Student: How can a small binder fit a site that mixes oily and aromatic side chains with charged arginines and glutamates? The target is a bacterial DUF4440 domain-containing protein, and the binder has 93 residues.

Target sequence: MASETADAVLDSGHESVVAELIKRSADSNAALMRGDIDTYRTLIAYTDDFTLMSPFGGTPSHGSEYTPERMEAMGRFFKNGVFRQEVVQSYASADMVVLALIEYQNVEVGELPTQEWPLRVTLVYCREGAKWRLAHRHADPLVGGISLEQAAALARGER

Starting binder: GLTYDQLVALARRFVENLDLDSVTDEDRETFERLIREARRALREESDDPRFVEQLEERMEELVEEFFRPIGNGDNEAVRRRALARLDQLLIQF

Structure prediction before any mutation:
């Protein structure tokens, strides 16, 4: 077998999966930012051990069950948003894809006025059979950076 | 029994339908009972005491911040804030 053929198949497989997951992450978050929970629900798929480190901070969330109540709350919490993302880097193997992203959304959150919400984001997808499921999301609102003093205050729990 | 998610949703429906111009002691007692039941359900459903403590603090703040300002201005703004905070108890983002 030619080295080019093996490399091309492997590269094409990883590149194709990476492109699909980049598109899926963008489409699902765009739907969420406009409150379109029906579309969001068709695009999300989580591992049983999914974890979330929310841009609101706090204790990491565990588990992947989205009840009707949670879906409805999410659909009300984000309104009228527009979304794009920048891929900073992707990392891929046969069983895992990591996306390092900047998410750019202009959206109403929790009855706050519309504003920009740039987020630094890491997504970890794991392959489970023929499907790719999100295992981890980590996000924060620190794209613009903060000072040492601001970080120290946050570390002390000052709000 | 009802789940945490279902109890928070019931509390939300209660706030959504409450006549803020005529809040009674019974209304306050009903809302506080729904929140107590949501706290009980959360404790039963979660193995993470830090997560439970965090959400319980949010629920305590919600109750205090909802009833204190009623009658002192814009009741609909008070309702909207309470509804958003109830939604936030269920948000995974």
């Amino acid at each position: 077998m030619a080295s080019e053929t093996a490399d091309a198949v492997l590269d094409s497989g990883h590149e194709s999966v990476v492109a699909e997951l980049i598109k899926r992450s963008a489409d699902s978050n765009a739907a969420l930012m406009r409150g379109d929970i029906d579309t969001y629900r068709t695009l999300i798929a989580y591992t049983d051990d999914f974890t979330l480190m929310s841009p609101f901070g706090g204790t990491p969330s565990h588990g992947s069950e989205y009840t009707p109540e949670r879906m409805e709350a999410m659909g009300r919490f984000f309104k009228n948003g527009v979304f794009r993302q920048e891929v900073v880097q992707s990392y891929a193997s046969a069983d895992m894809v990591v996306l390092a992203l900047i998410e750019y959304q202009n959206v109403e959150v929790g009855e706050l006025p519309t504003q920009e919400w740039p987020l630094r984001v890491t997504l970890v997808y794991c392959r489970e059979g023929a499907k790719w499921r999100l295992a981890h999301r980590h996000a924060d609102p620190l794209v613009g950076g903060i000072s040492l003093e601001q970080a120290a205050a946050l570390a002390r729990g000052e709000r | 029994g009802l789940t945490y998610d279902q109890l928070v949703a019931l509390a939300r429906r209660f706030v959504e339908n409450l006549d803020l111009d005529s809040v009674t002691d019974e209304d306050r007692e009903t809302f506080e009972r729904l929140i107590r039941e949501a706290r009980r359900a959360l404790r039963e459903e979660s193995d993470d005491p830090r997560f439970v403590e965090q959400l319980e603090e949010r629920m305590e703040e919600l109750v205090e911040e909802f009833f204190r300002p009623i009658g002192n201005g814009d009741n609909e703004a008070v309702r909207r804030r309470a509804l958003a905070r109830l939604d936030q108890l269920l948000i995974q983002f």

Tutor: It has to bury nonpolar surface without stranding charges. Every structure and binding change here is computed by a predictive model, not measured.

Student: The starting binder is our reference. The first trial changes R to F at position 85, which has no steady contact, and F to N at position 93, the binder's tip, which touches target L32, M33, P55, F78, L119 and R137. Does this improve predicted binding?

Tutor: No, it makes it far worse. Neither new residue holds a steady contact. A small polar amide probably cannot replace a ring in that largely nonpolar pocket, though the mutations are not separated.

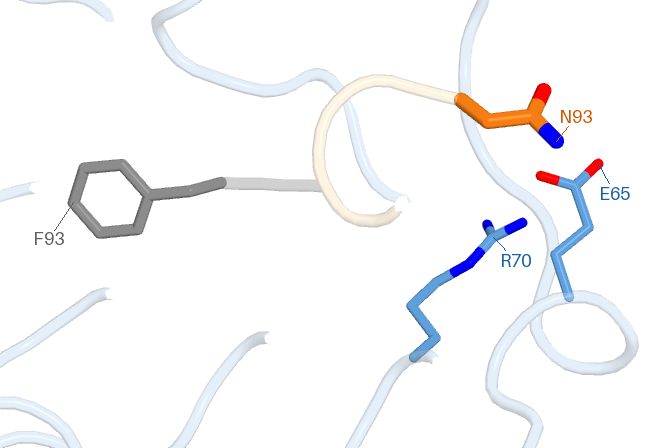
F to N at position 93 near target E65 and R70, with the old binder overlaid on the new pose, the old side chain gray, the new orange and target residues blue. Here and below, any dashes link polar atoms that lie close in one sampled model; some don't hold up in repeat predictions, and the text doesn't count them.

Student: In the binder's tail, I91 touches target A73, M74 and F77. How does I to V at position 91, with F to W at position 93, alter the interaction?

Tutor: The predicted interaction is enhanced, and this becomes the reference. V91 meets target M74, F77 and F78, while W93 reaches additional target residues F56, Q105 and W117. The larger ring plausibly fills the pocket better, but either mutation may contribute.

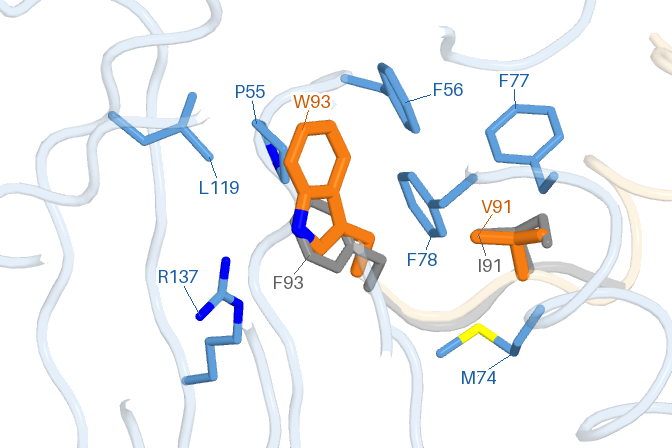
I to V at position 91 and F to W at position 93, among target F56, M74, F77 and F78.

Student: Next come Q to E at position 6, which grazes target E69; Q to F at position 54, which hydrogen-bonds to target T59's backbone; and W to F at position 93, in the pocket. Does this outperform the reference?

Tutor: No, it is predicted to underperform. E6 puts negative charge near target E69, F54 loses the hydrogen bond, and F93 gives up tryptophan's extra reach. Each could cost something.

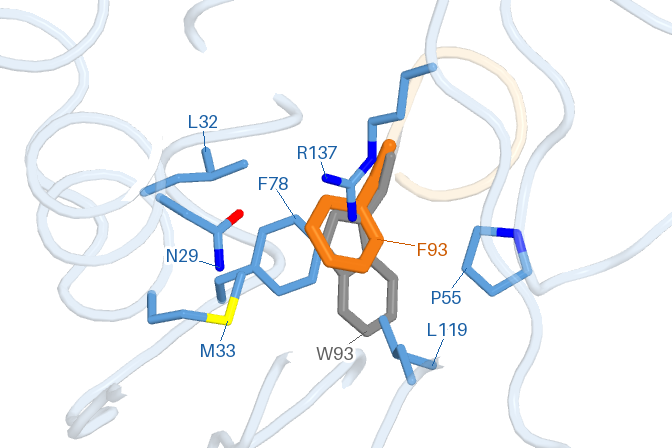
W to F at position 93, with target L32, M33, P55 and F78.

Student: In binder helix 1, D5 hydrogen-bonds to target T67 and forms a salt bridge with target R70, and A9 touches target E69. In helix 4, R80 grazes target E111. How do D to N at position 5, A to V at position 9 and R to E at position 80 change affinity?

Tutor: They probably lower it sharply, and the prediction gives no reliable pose. Losing the salt bridge is one possible cause.

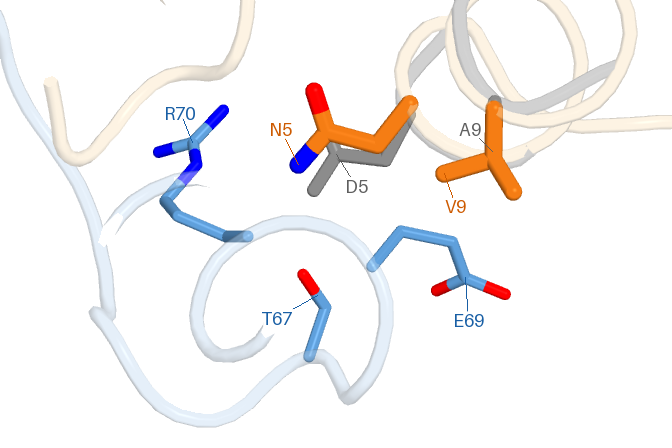
D to N at position 5 and A to V at position 9, overlaid on the earlier pose beside target T67, E69 and R70.

Student: Tell me what happens to affinity with R to K at position 50, against target T59, and R to L at position 80, near target E111.

Tutor: Predicted affinity falls. Neither replacement keeps a steady contact, and binder Q54 loses its hold on target G58 and T59. The arginines may help seat the binder against these loops.

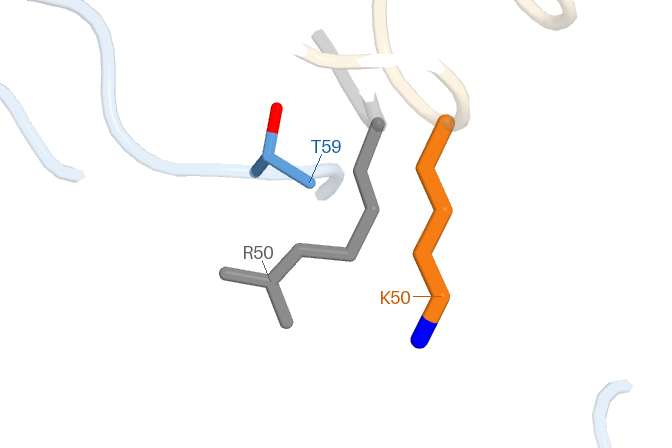
R to K at position 50, beside target T59.

Student: Does binding improve with E to D at position 61, which has no steady contact, and Q to R at position 92, which rests against target L52 and R70?

Tutor: No, the prediction is roughly neutral, so the reference stays. R92 keeps both contacts and hydrogen-bonds to target G63's backbone, a gain perhaps offset by repulsion from target R70.

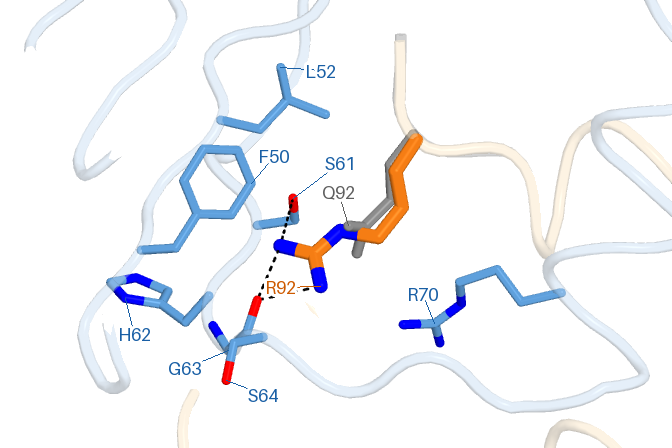
Q to R at position 92, with target L52, G63 and R70.

Student: Binder D5 pairs with target R70, and binder D87, in helix 4, with target R76. How do D to N at position 5 and D to W at position 87 alter the interaction?

Tutor: The modelled interaction is greatly diminished, with no dependable pose. Both salt bridges lose their acid, suggesting that at least one matters.

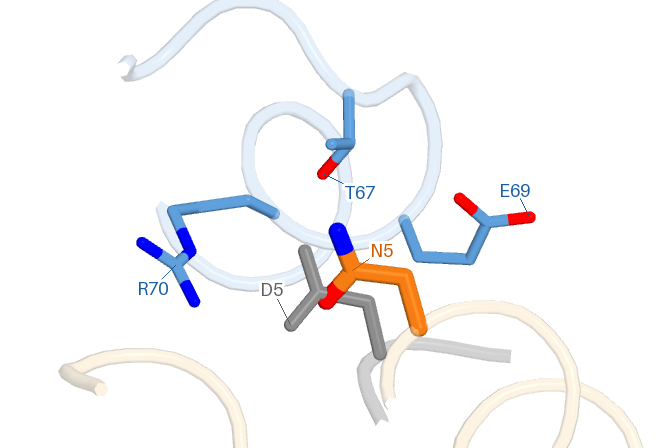
D to N at position 5, overlaid on the earlier pose near target T67, E69 and R70.

Student: Take E to A at position 53, which lacks a steady contact, with Q to R at position 92, beside target L52 and R70. Does that outperform the reference?

Tutor: No, they are predicted to perform alike, and neither mutation is kept. R92 again retains glutamine's contacts near a like charge, apparently adding little.

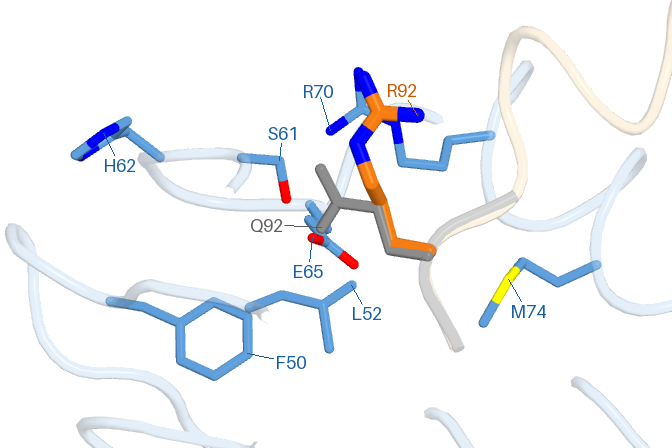
Q to R at position 92, with target L52, S61 and R70.

Student: How does affinity change with Q to D at position 54, against target G58 and T59; R to Y at position 81, grazing target E111; and W to Y at position 93, in the pocket?

Tutor: It is predicted to drop. D54 hydrogen-bonds to target T59, and Y81 has no steady partner. Y93 hydrogen-bonds to target N29 but misses target P55, F56, W117 and L119. The new bonds may not repay the lost packing.

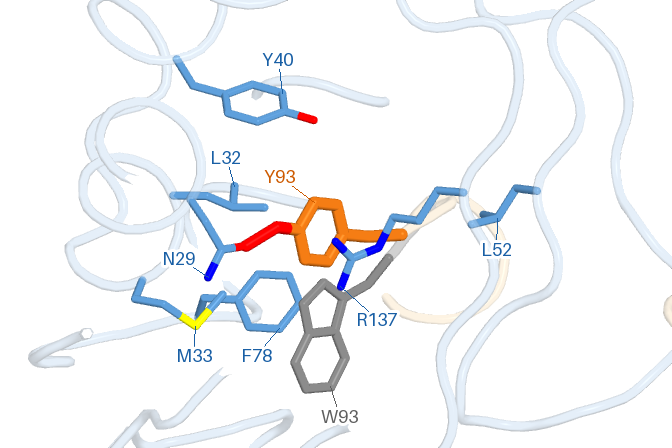
W to Y at position 93, with target N29, L32, M33 and F78.

Student: In binder helix 4, Q88 touches target F77, and L90 lies against target E69, R70 and A73. Tell me what Q to N at position 88 and L to V at position 90 do to affinity.

Tutor: They lower predicted affinity greatly. N88 still touches target F77, while V90 keeps a backbone hydrogen bond to target R70 but loses leucine's packing. Valine's shorter reach is a plausible cause, and both replacements also favor helices less.

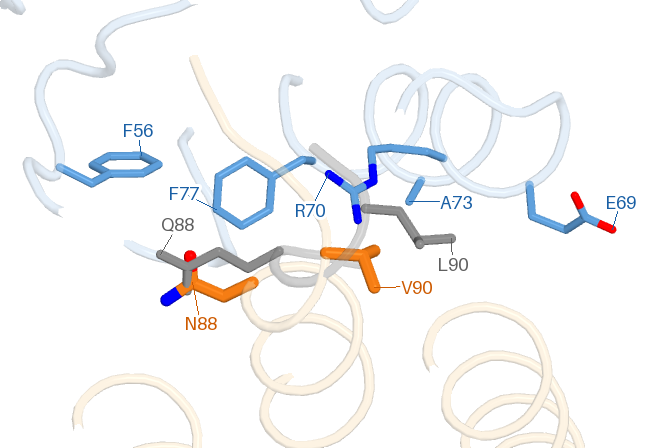
Q to N at position 88 and L to V at position 90, with target E69, R70, A73 and F77.

Student: Does binding improve with Q to E at position 6, near target E69; R to E at position 50, against target T59; and W to I at position 93, in the pocket?

Tutor: No, predicted binding is far worse. E50 still touches target T59, and E6 sits near a like charge. I93 packs against only target L32 and F78, probably leaving the pocket underfilled.

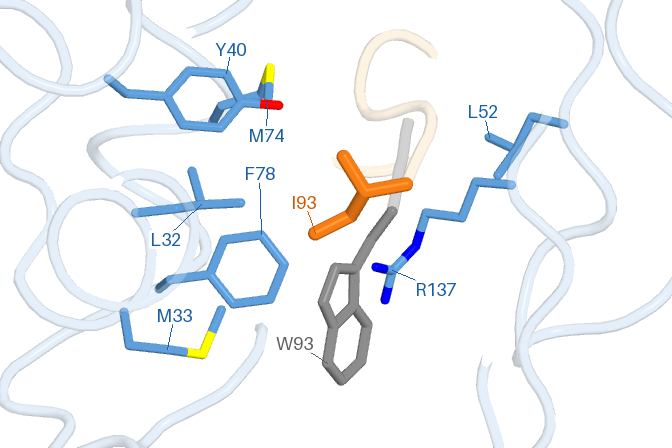
W to I at position 93, with target L32, M33 and F78.

Student: How does the interaction respond to D to W at position 5, which holds target T67 and R70, and Q to L at position 92, against target L52 and R70?

Tutor: It is greatly diminished in the model, and the binder shifts. W5 touches target E65 and R70 without a salt bridge, and L92 moves to target F56 and F77. Nonpolar bulk seems a poor substitute for the original polar contacts.

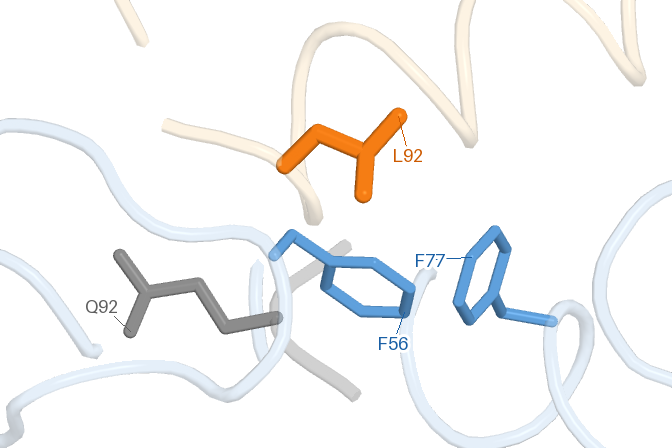
Q to L at position 92 near target F56 and F77, with the old binder overlaid on the new pose.

Student: Binder F51 touches target T59 and S61, and binder D87 meets target A73 and R76. Does F to Y at position 51, with D to S at position 87, outperform the reference?

Tutor: No, it is predicted to underperform badly, and its placement is uncertain. Serine cannot form the salt bridge to target R76, though tyrosine's added hydroxyl might also interfere.

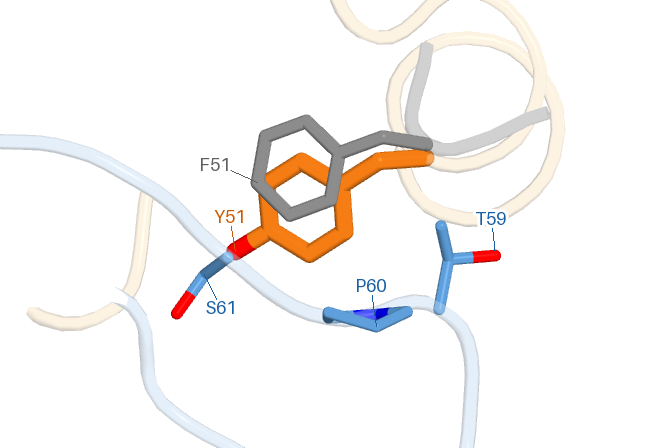
F to Y at position 51, overlaid on the earlier pose beside target T59, P60 and S61.

Student: How does affinity change with R to W at position 12, against like-charged target R76; Q to F at position 88, against target F77; and Q to R at position 92, against target L52 and R70?

Tutor: It is predicted to rise, and all three mutations enter the reference. W12 lies against target R76 without repulsion, F88 touches target F56 as well as F77, and R92 keeps its neighbors. Since R92 looks neutral in earlier trials, the gain probably comes from one or both aromatic rings.

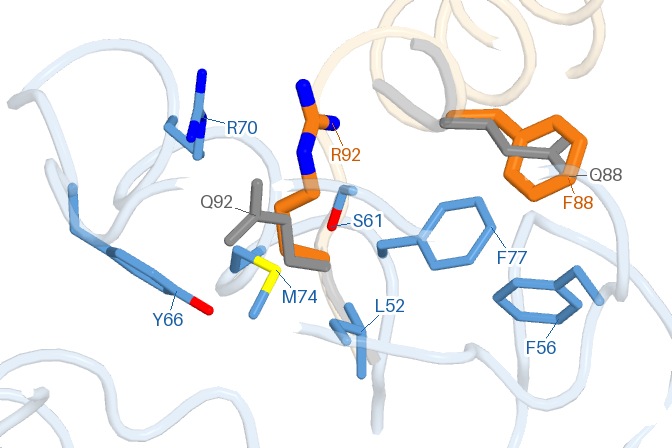
Q to F at position 88 and Q to R at position 92, with target L52, F56, R70 and F77.

Student: In binder helix 3, R50 and F51 both touch target T59, and F51 also meets target S61. Tell me what R to L at position 50 and F to W at position 51 do to affinity.

Tutor: They leave predicted affinity about unchanged, so the reference stays. L50 keeps the contact, while W51 only brushes target T59. This edge appears to tolerate some variation.

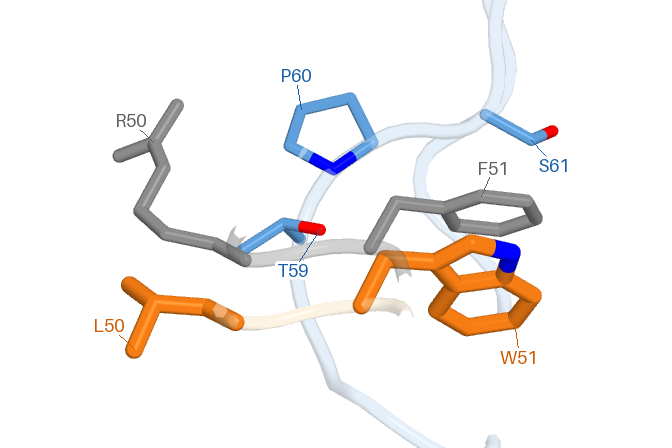
R to L at position 50 and F to W at position 51, with target T59, P60 and S61.

Student: Binder D48 skims target T59, P60 and H62, while binder R80 and D87 now form salt bridges with target E111 and R76, respectively. Do D to E at position 48, R to H at position 80 and D to Y at position 87 improve binding?

Tutor: No, predicted binding is far worse, with no trustworthy pose. Every trial replacing D87 ends this way, which implicates its salt bridge, although none changes it alone.

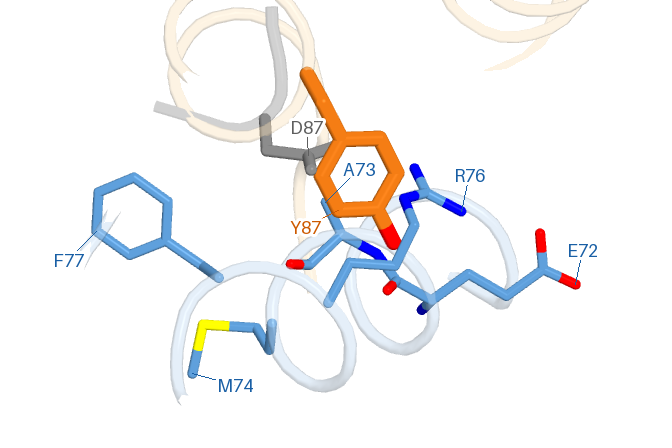
D to Y at position 87, overlaid on the earlier pose near target A73, R76 and F77.

Student: Which design is best overall?

Tutor: The predictions favor the one carrying W12, F88, V91, R92 and W93: GLTYDQLVALAWRFVENLDLDSVTDEDRETFERLIREARRALREESDDPRFVEQLEERMEELVEEFFRPIGNGDNEAVRRRALARLDFLLVRW

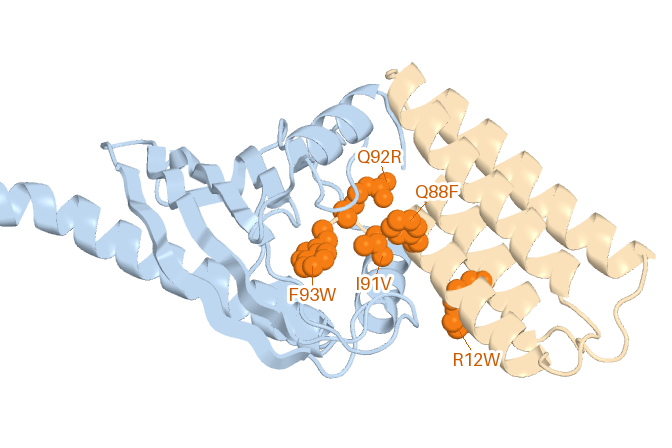
The final complex, with the target pale blue, the binder pale orange and side chains that differ from the start as orange spheres.

Student: So what does this target want from a binder?

Tutor: The predictions favor a large aromatic, tryptophan, at binder position 93, filling the pocket around target M33, F78 and W117. Nearby they favor nonpolar packing from binder V91 and L90, with aromatics at position 88 against target F56 and F77 and at position 12 against target R76. They also favor keeping binder D5 and D87 opposite target R70 and R76. Binder position 92 accepts glutamine or arginine.

Designs fare worse in the predictions when they shrink binder position 93 or 90, remove those aspartates, replace R80, or add an acid beside target E69. Because the mutations come in groups, each of these preferences remains an inference.